# Designing a minibinder for the Shigella alpha-fimbriae chaperone protein

Target sequence: MQLTVSLIWGIVVSVPPQQPIAKLEVNAAQKLVNAGNQRLKILTIAYCKNNSKENCKIQTVNKNIFPGQERNLESISGYDKIVVKYNNWITKDNGEFELAVH

Starting binder: DEFDGQKEGEFAAYVKVKKKNADKVKKYLKKNKKKFKITKQGEEPDDDDDGDTMLAIAVFKKLKDSLKFKKIAKKELLKLLGEKVKIFLQQ

The two are predicted to dock like this:
Amino acid sequence: MQLTVSLIWGIVVSVPPQQPIAKLEVNAAQKLVNAGNQRLKILTIAYCKNNSKENCKIQTVNKNIFPGQERNLESISGYDKIVVKYNNWITKDNGEFELAVH
Amino acid sequence: DEFDGQKEGEFAAYVKVKKKNADKVKKYLKKNKKKFKITKQGEEPDDDDDGDTMLAIAVFKKLKDSLKFKKIAKKELLKLLGEKVKIFLQQ
Repeated sequence: MQLTVSLIWGIVVSVPPQQPIAKLEVNAAQKLVNAGNQRLKILTIAYCKNNSKENCKIQTVNKNIFPGQERNLESISGYDKIVVKYNNWITKDNGEFELAVH
Repeated sequence: DEFDGQKEGEFAAYVKVKKKNADKVKKYLKKNKKKFKITKQGEEPDDDDDGDTMLAIAVFKKLKDSLKFKKIAKKELLKLLGEKVKIFLQQ
């Protein structure tokens, strides 16, 4: 694919494709970060142990997390991962991320 | 102003403001609509604070316009409001 920039006639400029990227991360400060480019609504966060089959503590959130925004997590002491369920504000798709916590 | 939301393929900037400054930001967006090529504007409640903040919304047809808005408007709104604002971009 060729990227073409024109400053003269306002012709269609080929830029890198704009793709929806829904991505959450846990940063070094143990905060949830929207590392993508989509506004997400965090529905729930499940705090889970790796060795537990279904022993998760569920937090109901129902708050937006915008691209680049950070949100505090509850105490992660005693947990190995979180499962974040979300809804994409634009596409209305539901999804989830499983993220390791430290 | 009637706001029918952001559609796929559009780009938005969300300006987080205190409610006391919401009218100033709304007027700023209207005054600068052509300068930034804002196609639609709106507002919605912010779910982070105890009702003290709102989100002012500007929509753009092109990513580059939303990026220009974030860079320039952040500085101009700091000057207008006397305090920093956070601007979140949605693609």

The structures and binding effects described here may be plausible, but all are computed rather than measured.

## The fourth strand and the target's Arg39

What happens when the binder takes K64E in its second helix and Q90D in its fourth strand? The modelled interaction gets stronger, and this mutant becomes the parent, the design on which further mutations are made. Position 64 has no lasting target contact in either form. Asp90 gives up glutamine's hydrogen bond to the backbone of target Arg39, but still rests against Gln38 and Arg39 and adds Pro67. A short acid may suit this spot beside an arginine, though the two mutations cannot be separated.

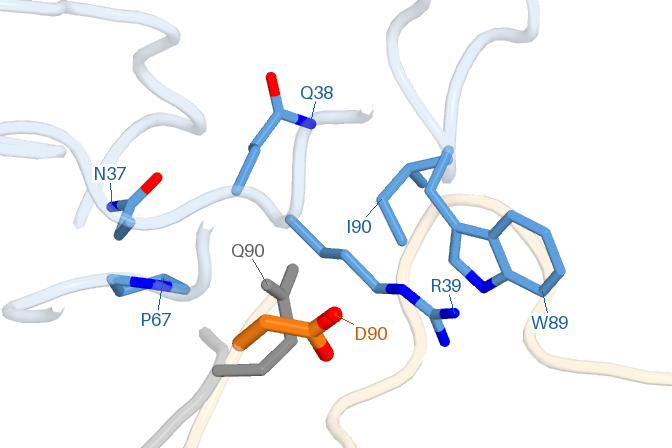
Q90D near target Gln38, Arg39 and Pro67, with the old side chain gray, the new one orange and target residues blue. Only one of the repeated predictions is pictured each time, with dashes for its possible hydrogen bonds; a bond that most other predictions lack is treated as absent in the text.

How does the new parent respond to E8M in a loop and E44D in the second strand? The pair is predicted to diminish binding sharply and is dropped. Met8 lies against target Ile90, which Glu8 only grazes, and Asp44 preserves the salt bridge to target Arg39. However, binder Tyr14 loses its hydrogen bond to that arginine, and binder Asp47 no longer rests on target Asn64. The shorter acid may hold Arg39 in a less useful position.

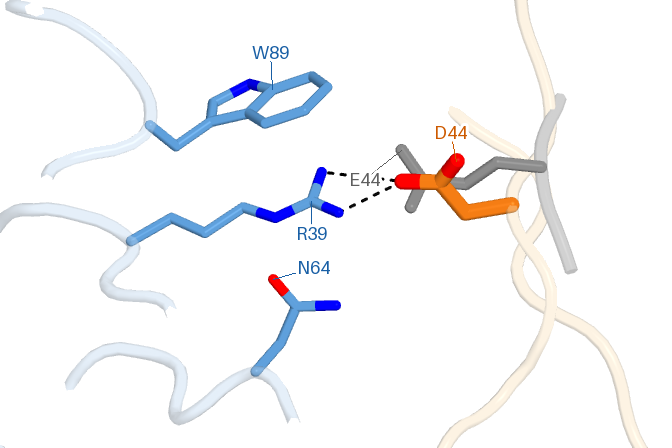
E44D with target Arg39, Asn64 and Trp89.

## The loops at the binder's two ends

What about the neighboring loop mutations K7E and E8N? They are expected to reduce affinity, so the parent stays. Asn8 sits closer to target Ile90 than Glu8 does, while Glu7 loses lysine's faint contact with it. These small changes do not clearly explain the decline.

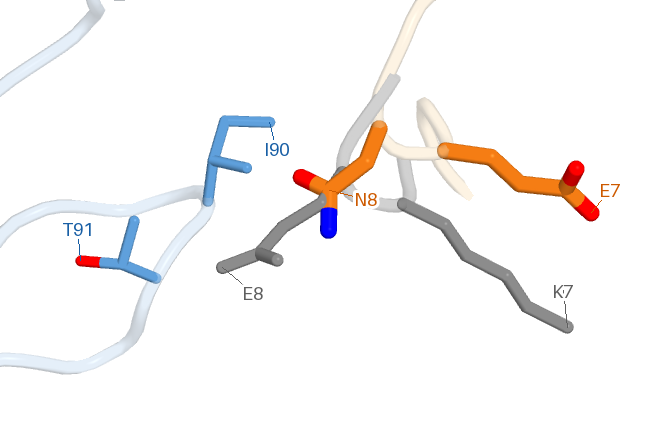
E8N and K7E beside target Ile90 and Thr91.

What does Q91M do at the binder's C-terminus? It is predicted to boost binding and is carried forward. Gln91 hydrogen bonds to the backbone of target Gln18, whereas Met91 stretches along Gln18, Gln19 and Pro20. Both touch target Asn37 and share a backbone hydrogen bond with it. A long, flexible, nonpolar side chain apparently covers this loop well enough to outweigh losing the bond to Gln18, along with the one from binder Tyr14 to target Arg39.

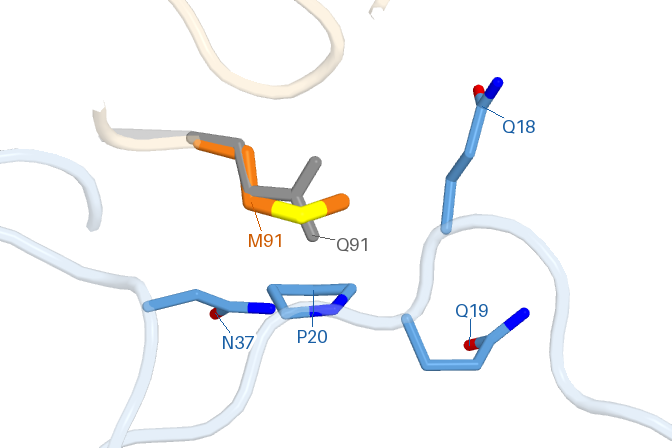
Q91M with target Gln18, Gln19, Pro20 and Asn37.

And if Q6N and M91A shorten a side chain at each end? The modelled interaction gets much weaker, and the mutant is set aside. Ala91 keeps the backbone bond to target Asn37 but cannot reach the stretch from Gln18 to Pro20. Asn6 trades contact with target Ile90 for a hydrogen bond to target Trp89, while binder Glu8 settles against Ile90. Losing methionine's coverage is a likely cost, although Q6N may contribute.

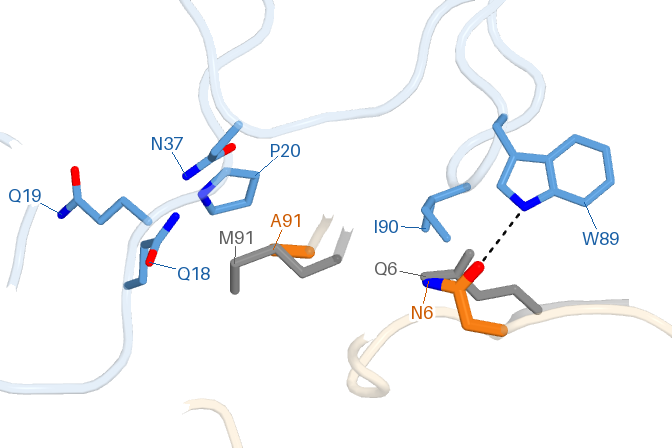
M91A and Q6N with target Gln18, Gln19, Pro20, Asn37, Trp89 and Ile90.

How do L63K in the second helix and the reversal D90Q fare together? They are expected to reduce affinity greatly, so neither is kept. Lys63 replaces leucine's nonpolar contact with target Gln18 by a hydrogen bond. Gln90 exchanges target Pro67 for Ile90 and bonds again to the backbone of target Arg39, while binder Tyr14 regains its own bond to that arginine. Added hydrogen bonds need not help, perhaps because polar groups must shed water to form them.

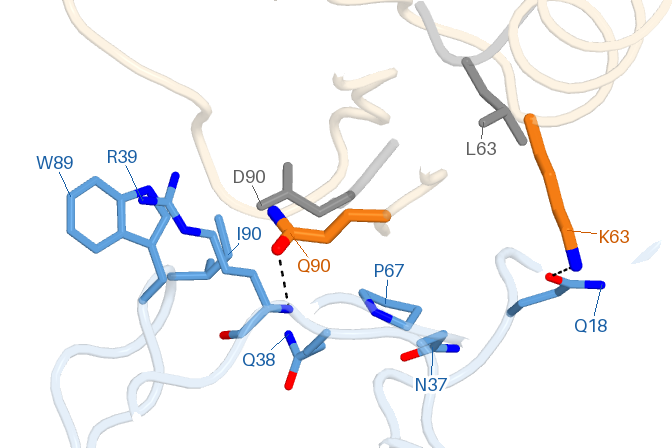
D90Q and L63K with target Gln18, Gln38, Arg39, Pro67 and Ile90.

Does G5A, which adds a methyl group to the N-terminal loop, make a difference? It is predicted to diminish binding, and Gly5 stays. Neither residue holds a contact with the target, so the interface offers no explanation. Glycine may allow a loop shape that alanine disfavors.

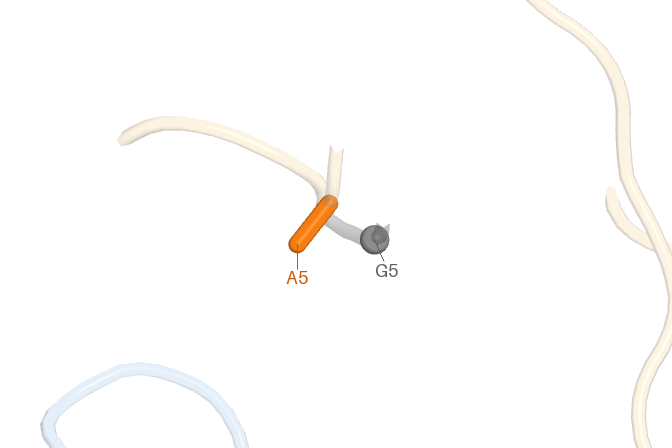
G5A, with no target residue near enough to be drawn.

What follows from L89T in the fourth strand together with M91N? The modelled interaction becomes far weaker, leaving the parent in place. Binder position 89 only brushes target Pro67 either way. Asn91, however, loses the target's Gln18 to Pro20 stretch and the backbone bond to Asn37, and binder Asp90 comes away from target Gln38, Arg39 and Pro67. The whole tail appears to loosen.

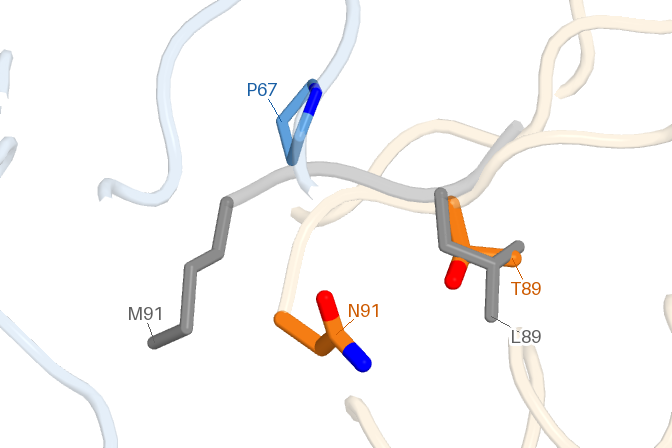
M91N and L89T near target Pro67, with the old binder laid onto the new pose.

## Around the target's Phe66 and Trp89

How do two ring changes, Y14H in the first strand and F88Y in the fourth, turn out? They are expected to enhance affinity, and both enter the parent. His14 keeps tyrosine's contacts with target Arg39 and Phe66 and adds target Trp89, which binder Gln6 and Ile57 now also meet. Tyr88 stays on target Phe66 but leaves Gln69, and binder Asp47 loses a bond to the backbone of target Asn64. The smaller ring at 14 may make room for the tryptophan, though neither mutation is tested alone.

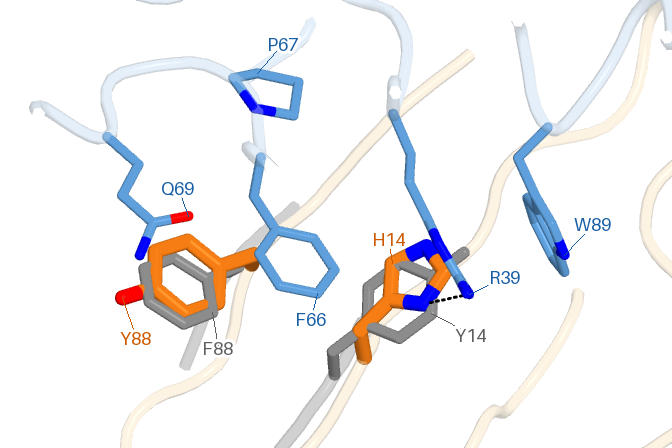
Y14H and F88Y with target Arg39, Phe66, Gln69 and Trp89.

What if Q6I makes the N-terminal loop more hydrophobic? Predicted binding diminishes, so Gln6 remains. Both side chains lie against target Trp89 and Ile90. The mutant even brings binder Ala12 and Asp90 onto Trp89, and Asp90 bonds to the backbone of target Arg39. The contacts do not account for this result.

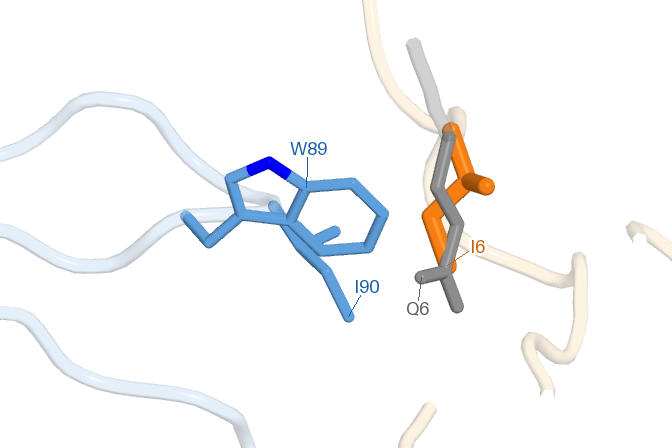
Q6I beside target Trp89 and Ile90.

Where does pairing E44V with L89W lead? This mutant is expected to reduce affinity severely and is discarded. Val44 cannot form the salt bridge to target Arg39, and the binder's new tryptophan meets target Asn37. The binder shifts: its Tyr88 reaches target Gln69, but His14 leaves Arg39, and both His14 and Ile57 lose the target's Trp89. The missing charge, the added bulk or both could be responsible.

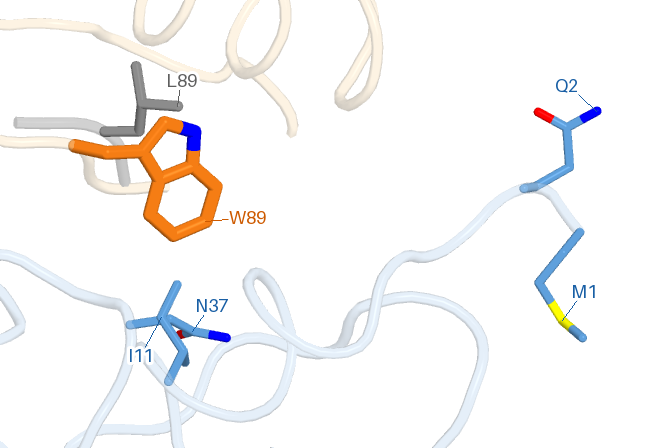
L89W with target Met1, Gln2, Ile11 and Asn37.

What comes of D46K in the acidic loop and L63N in the second helix? The modelled interaction weakens, and the parent stands. Lys46 loses aspartate's light touch on target Asn64. Leu63 rests on target Pro17 in this parent, whereas Asn63 only skims Gln18. The binder again moves, bringing its Glu8 to target Ile90 and Tyr88 to target Gln69. Its Gln6 and His14 lose target Trp89, and His14 also loses target Arg39, which probably outweighs those gains.

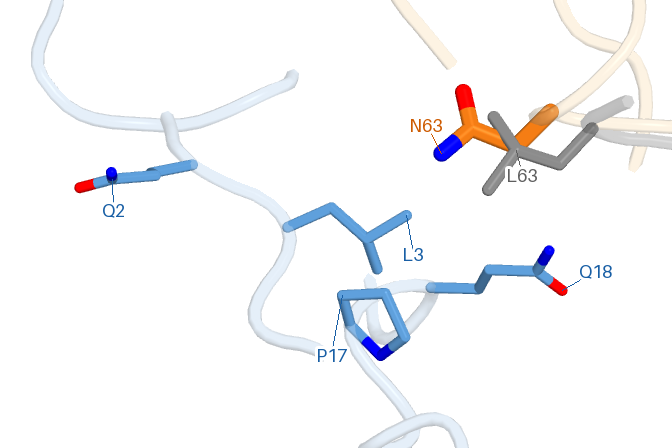
L63N with target Gln2, Leu3, Pro17 and Gln18.

How about H14F and D90E, which retain a ring and an acid respectively? Together they are predicted to diminish binding greatly and are not adopted. Phe14 touches target Arg39 and Phe66 but not Trp89, which binder Ile57 also loses. Glu90 behaves much like glutamine, leaving target Pro67 and bonding to the Arg39 backbone. Binder Met91 slips off target Pro20, although Tyr88 gains target Gln69. Side-chain size may matter at both mutated sites.

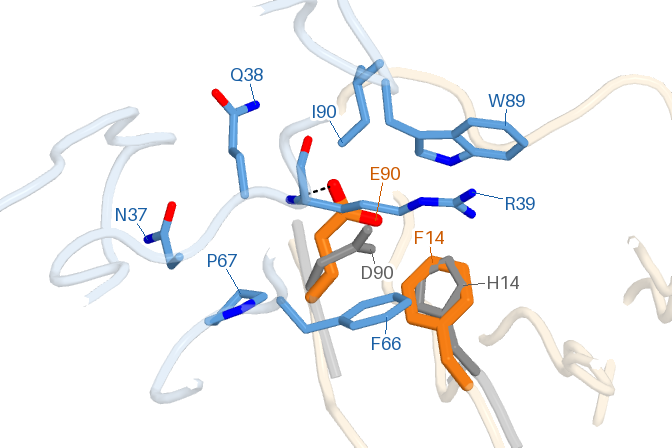
D90E and H14F with target Gln38, Arg39, Phe66, Pro67 and Trp89.

What happens in the first strand when F11R accompanies the reversal H14Y? A much weaker modelled interaction results, so the parent is retained. Phe11 has no persistent contact here, and Arg11 merely grazes target Pro17 and Gln18. Binder Asp47 recovers its bond to the backbone of target Asn64, but binder positions 6, 14 and 57 all lose target Trp89. This supports the idea that histidine accommodates the tryptophan, though Arg11 may carry its own cost.

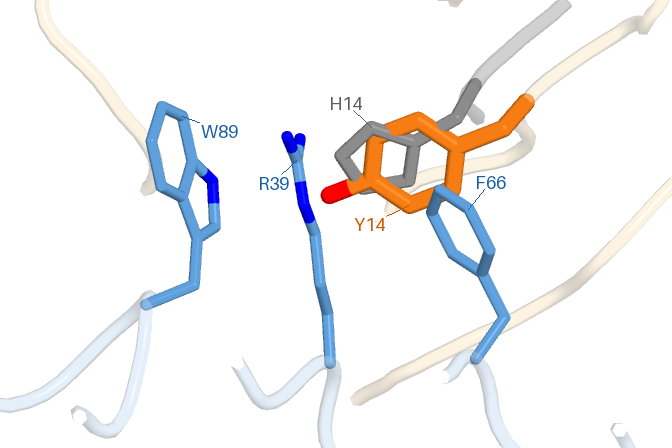
H14Y with target Arg39, Phe66 and Trp89.

## The acidic stretch and the target's arginines

What do D48E in the acidic loop and L67V in the second helix bring? They are predicted to boost binding, and this mutant becomes the parent. Glu48 forms a salt bridge with target Arg71 just as Asp48 does, and position 67 has no stable target contact in either version. The longer acid might reach more comfortably, or valine might suit the binder's fold, but the contacts leave the cause open.

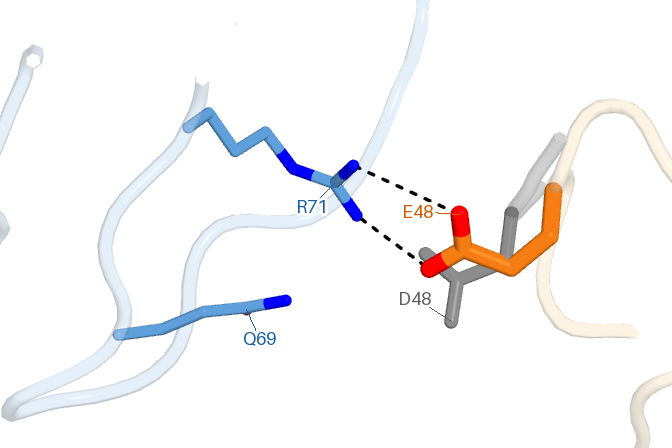
D48E beside target Gln69 and Arg71.

How does the binder take E44T combined with I57H in its third strand? Expected affinity falls steeply, and both mutations are rejected. Thr44 loses the salt bridge to target Arg39, His57 loses target Trp89, and binder His14 leaves both as the pose changes. Binder Glu2 now pairs with target Arg39 and Lys41, Glu8 meets target Ile90, and Lys16 escapes the like charge of target Arg71. Those gains evidently do not make up for the disrupted cluster.

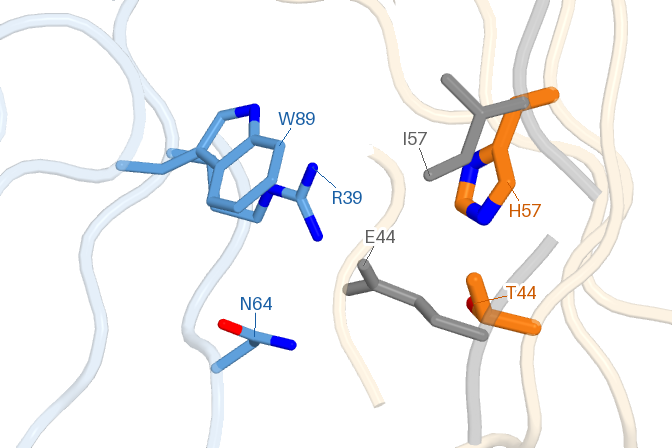
E44T and I57H with target Arg39, Asn64 and Trp89.

## The target loops around Gln18 and Ile90

What results when K7E is paired with M91L, a swap between nonpolar residues? The modelled interaction gets far weaker, and the parent is kept. Binder position 7 only brushes target Ile90 either way. Leu91 maintains contact with target Gln18 and Asn37, including the backbone bond, but misses Gln19. Branched leucine may follow this loop less well than methionine, although the charge reversal at 7 could share the blame.

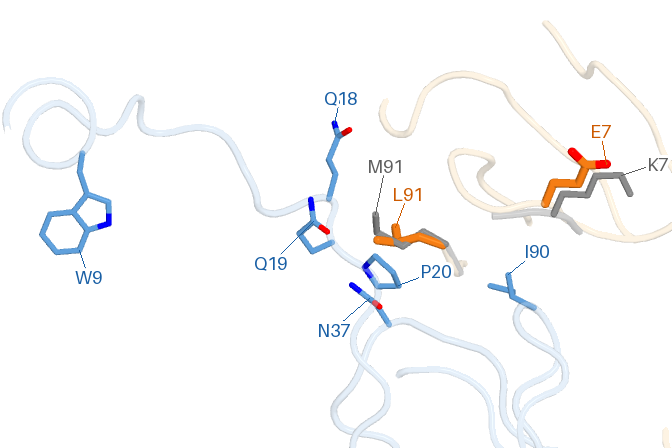
M91L and K7E with target Gln18, Gln19, Pro20, Asn37 and Ile90.

## The interface as a whole

The best design is the parent formed by D48E and L67V, which also carries Y14H, K64E, F88Y, Q90D and Q91M. Its modelled interaction is much stronger than that of the starting binder, and its interface is predicted with confidence.

Its sequence: DEFDGQKEGEFAAHVKVKKKNADKVKKYLKKNKKKFKITKQGEEPDDEDDGDTMLAIAVFKKLEDSVKFKKIAKKELLKLLGEKVKIYLDM

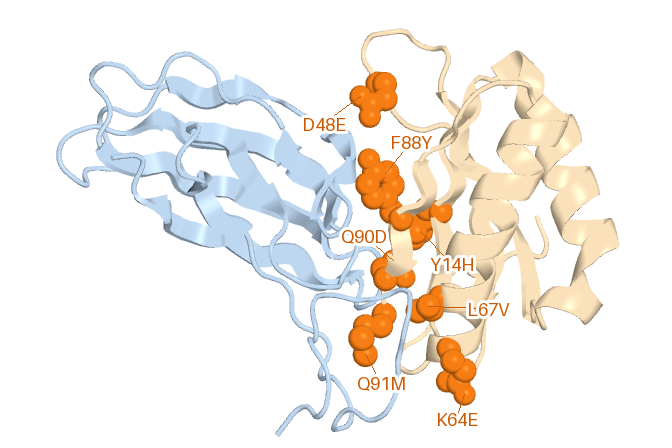
The whole final complex, with the target pale blue, the binder pale orange and side chains that differ from the start as orange spheres.

The predictions favor a long, flexible, nonpolar side chain at binder position 91, where methionine lies along target Gln18 and Gln19 and its backbone bonds to Asn37. This is the only gain traced to a single mutation. Paired mutations suggest a short acid at 90, beside target Gln38 and Pro67, and a compact ring at 14, where histidine meets target Arg39, Phe66 and Trp89. They also favor Glu44 for the salt bridge to Arg39, since every mutant replacing it fares far worse.

Around these positions, binder Phe3, Gln6 and Ile57 surround target Trp89, while binder Leu55 and Tyr88 cover target Phe66. The acidic loop complements a basic patch: binder Asp47, Glu48 and Asp49 pair with target Lys41, Arg71 and Lys63 respectively, and Asp46 hydrogen bonds to target Asn64.

The predictions argue against alanine at binder position 5 and isoleucine at 6 and, less directly, against polar residues at 63, larger rings at 14, longer side chains at 90 and shorter ones at 91. They also discourage adding hydrogen bonds or salt bridges at the expense of the close fit around the target's Trp89 and its Gln18 loop.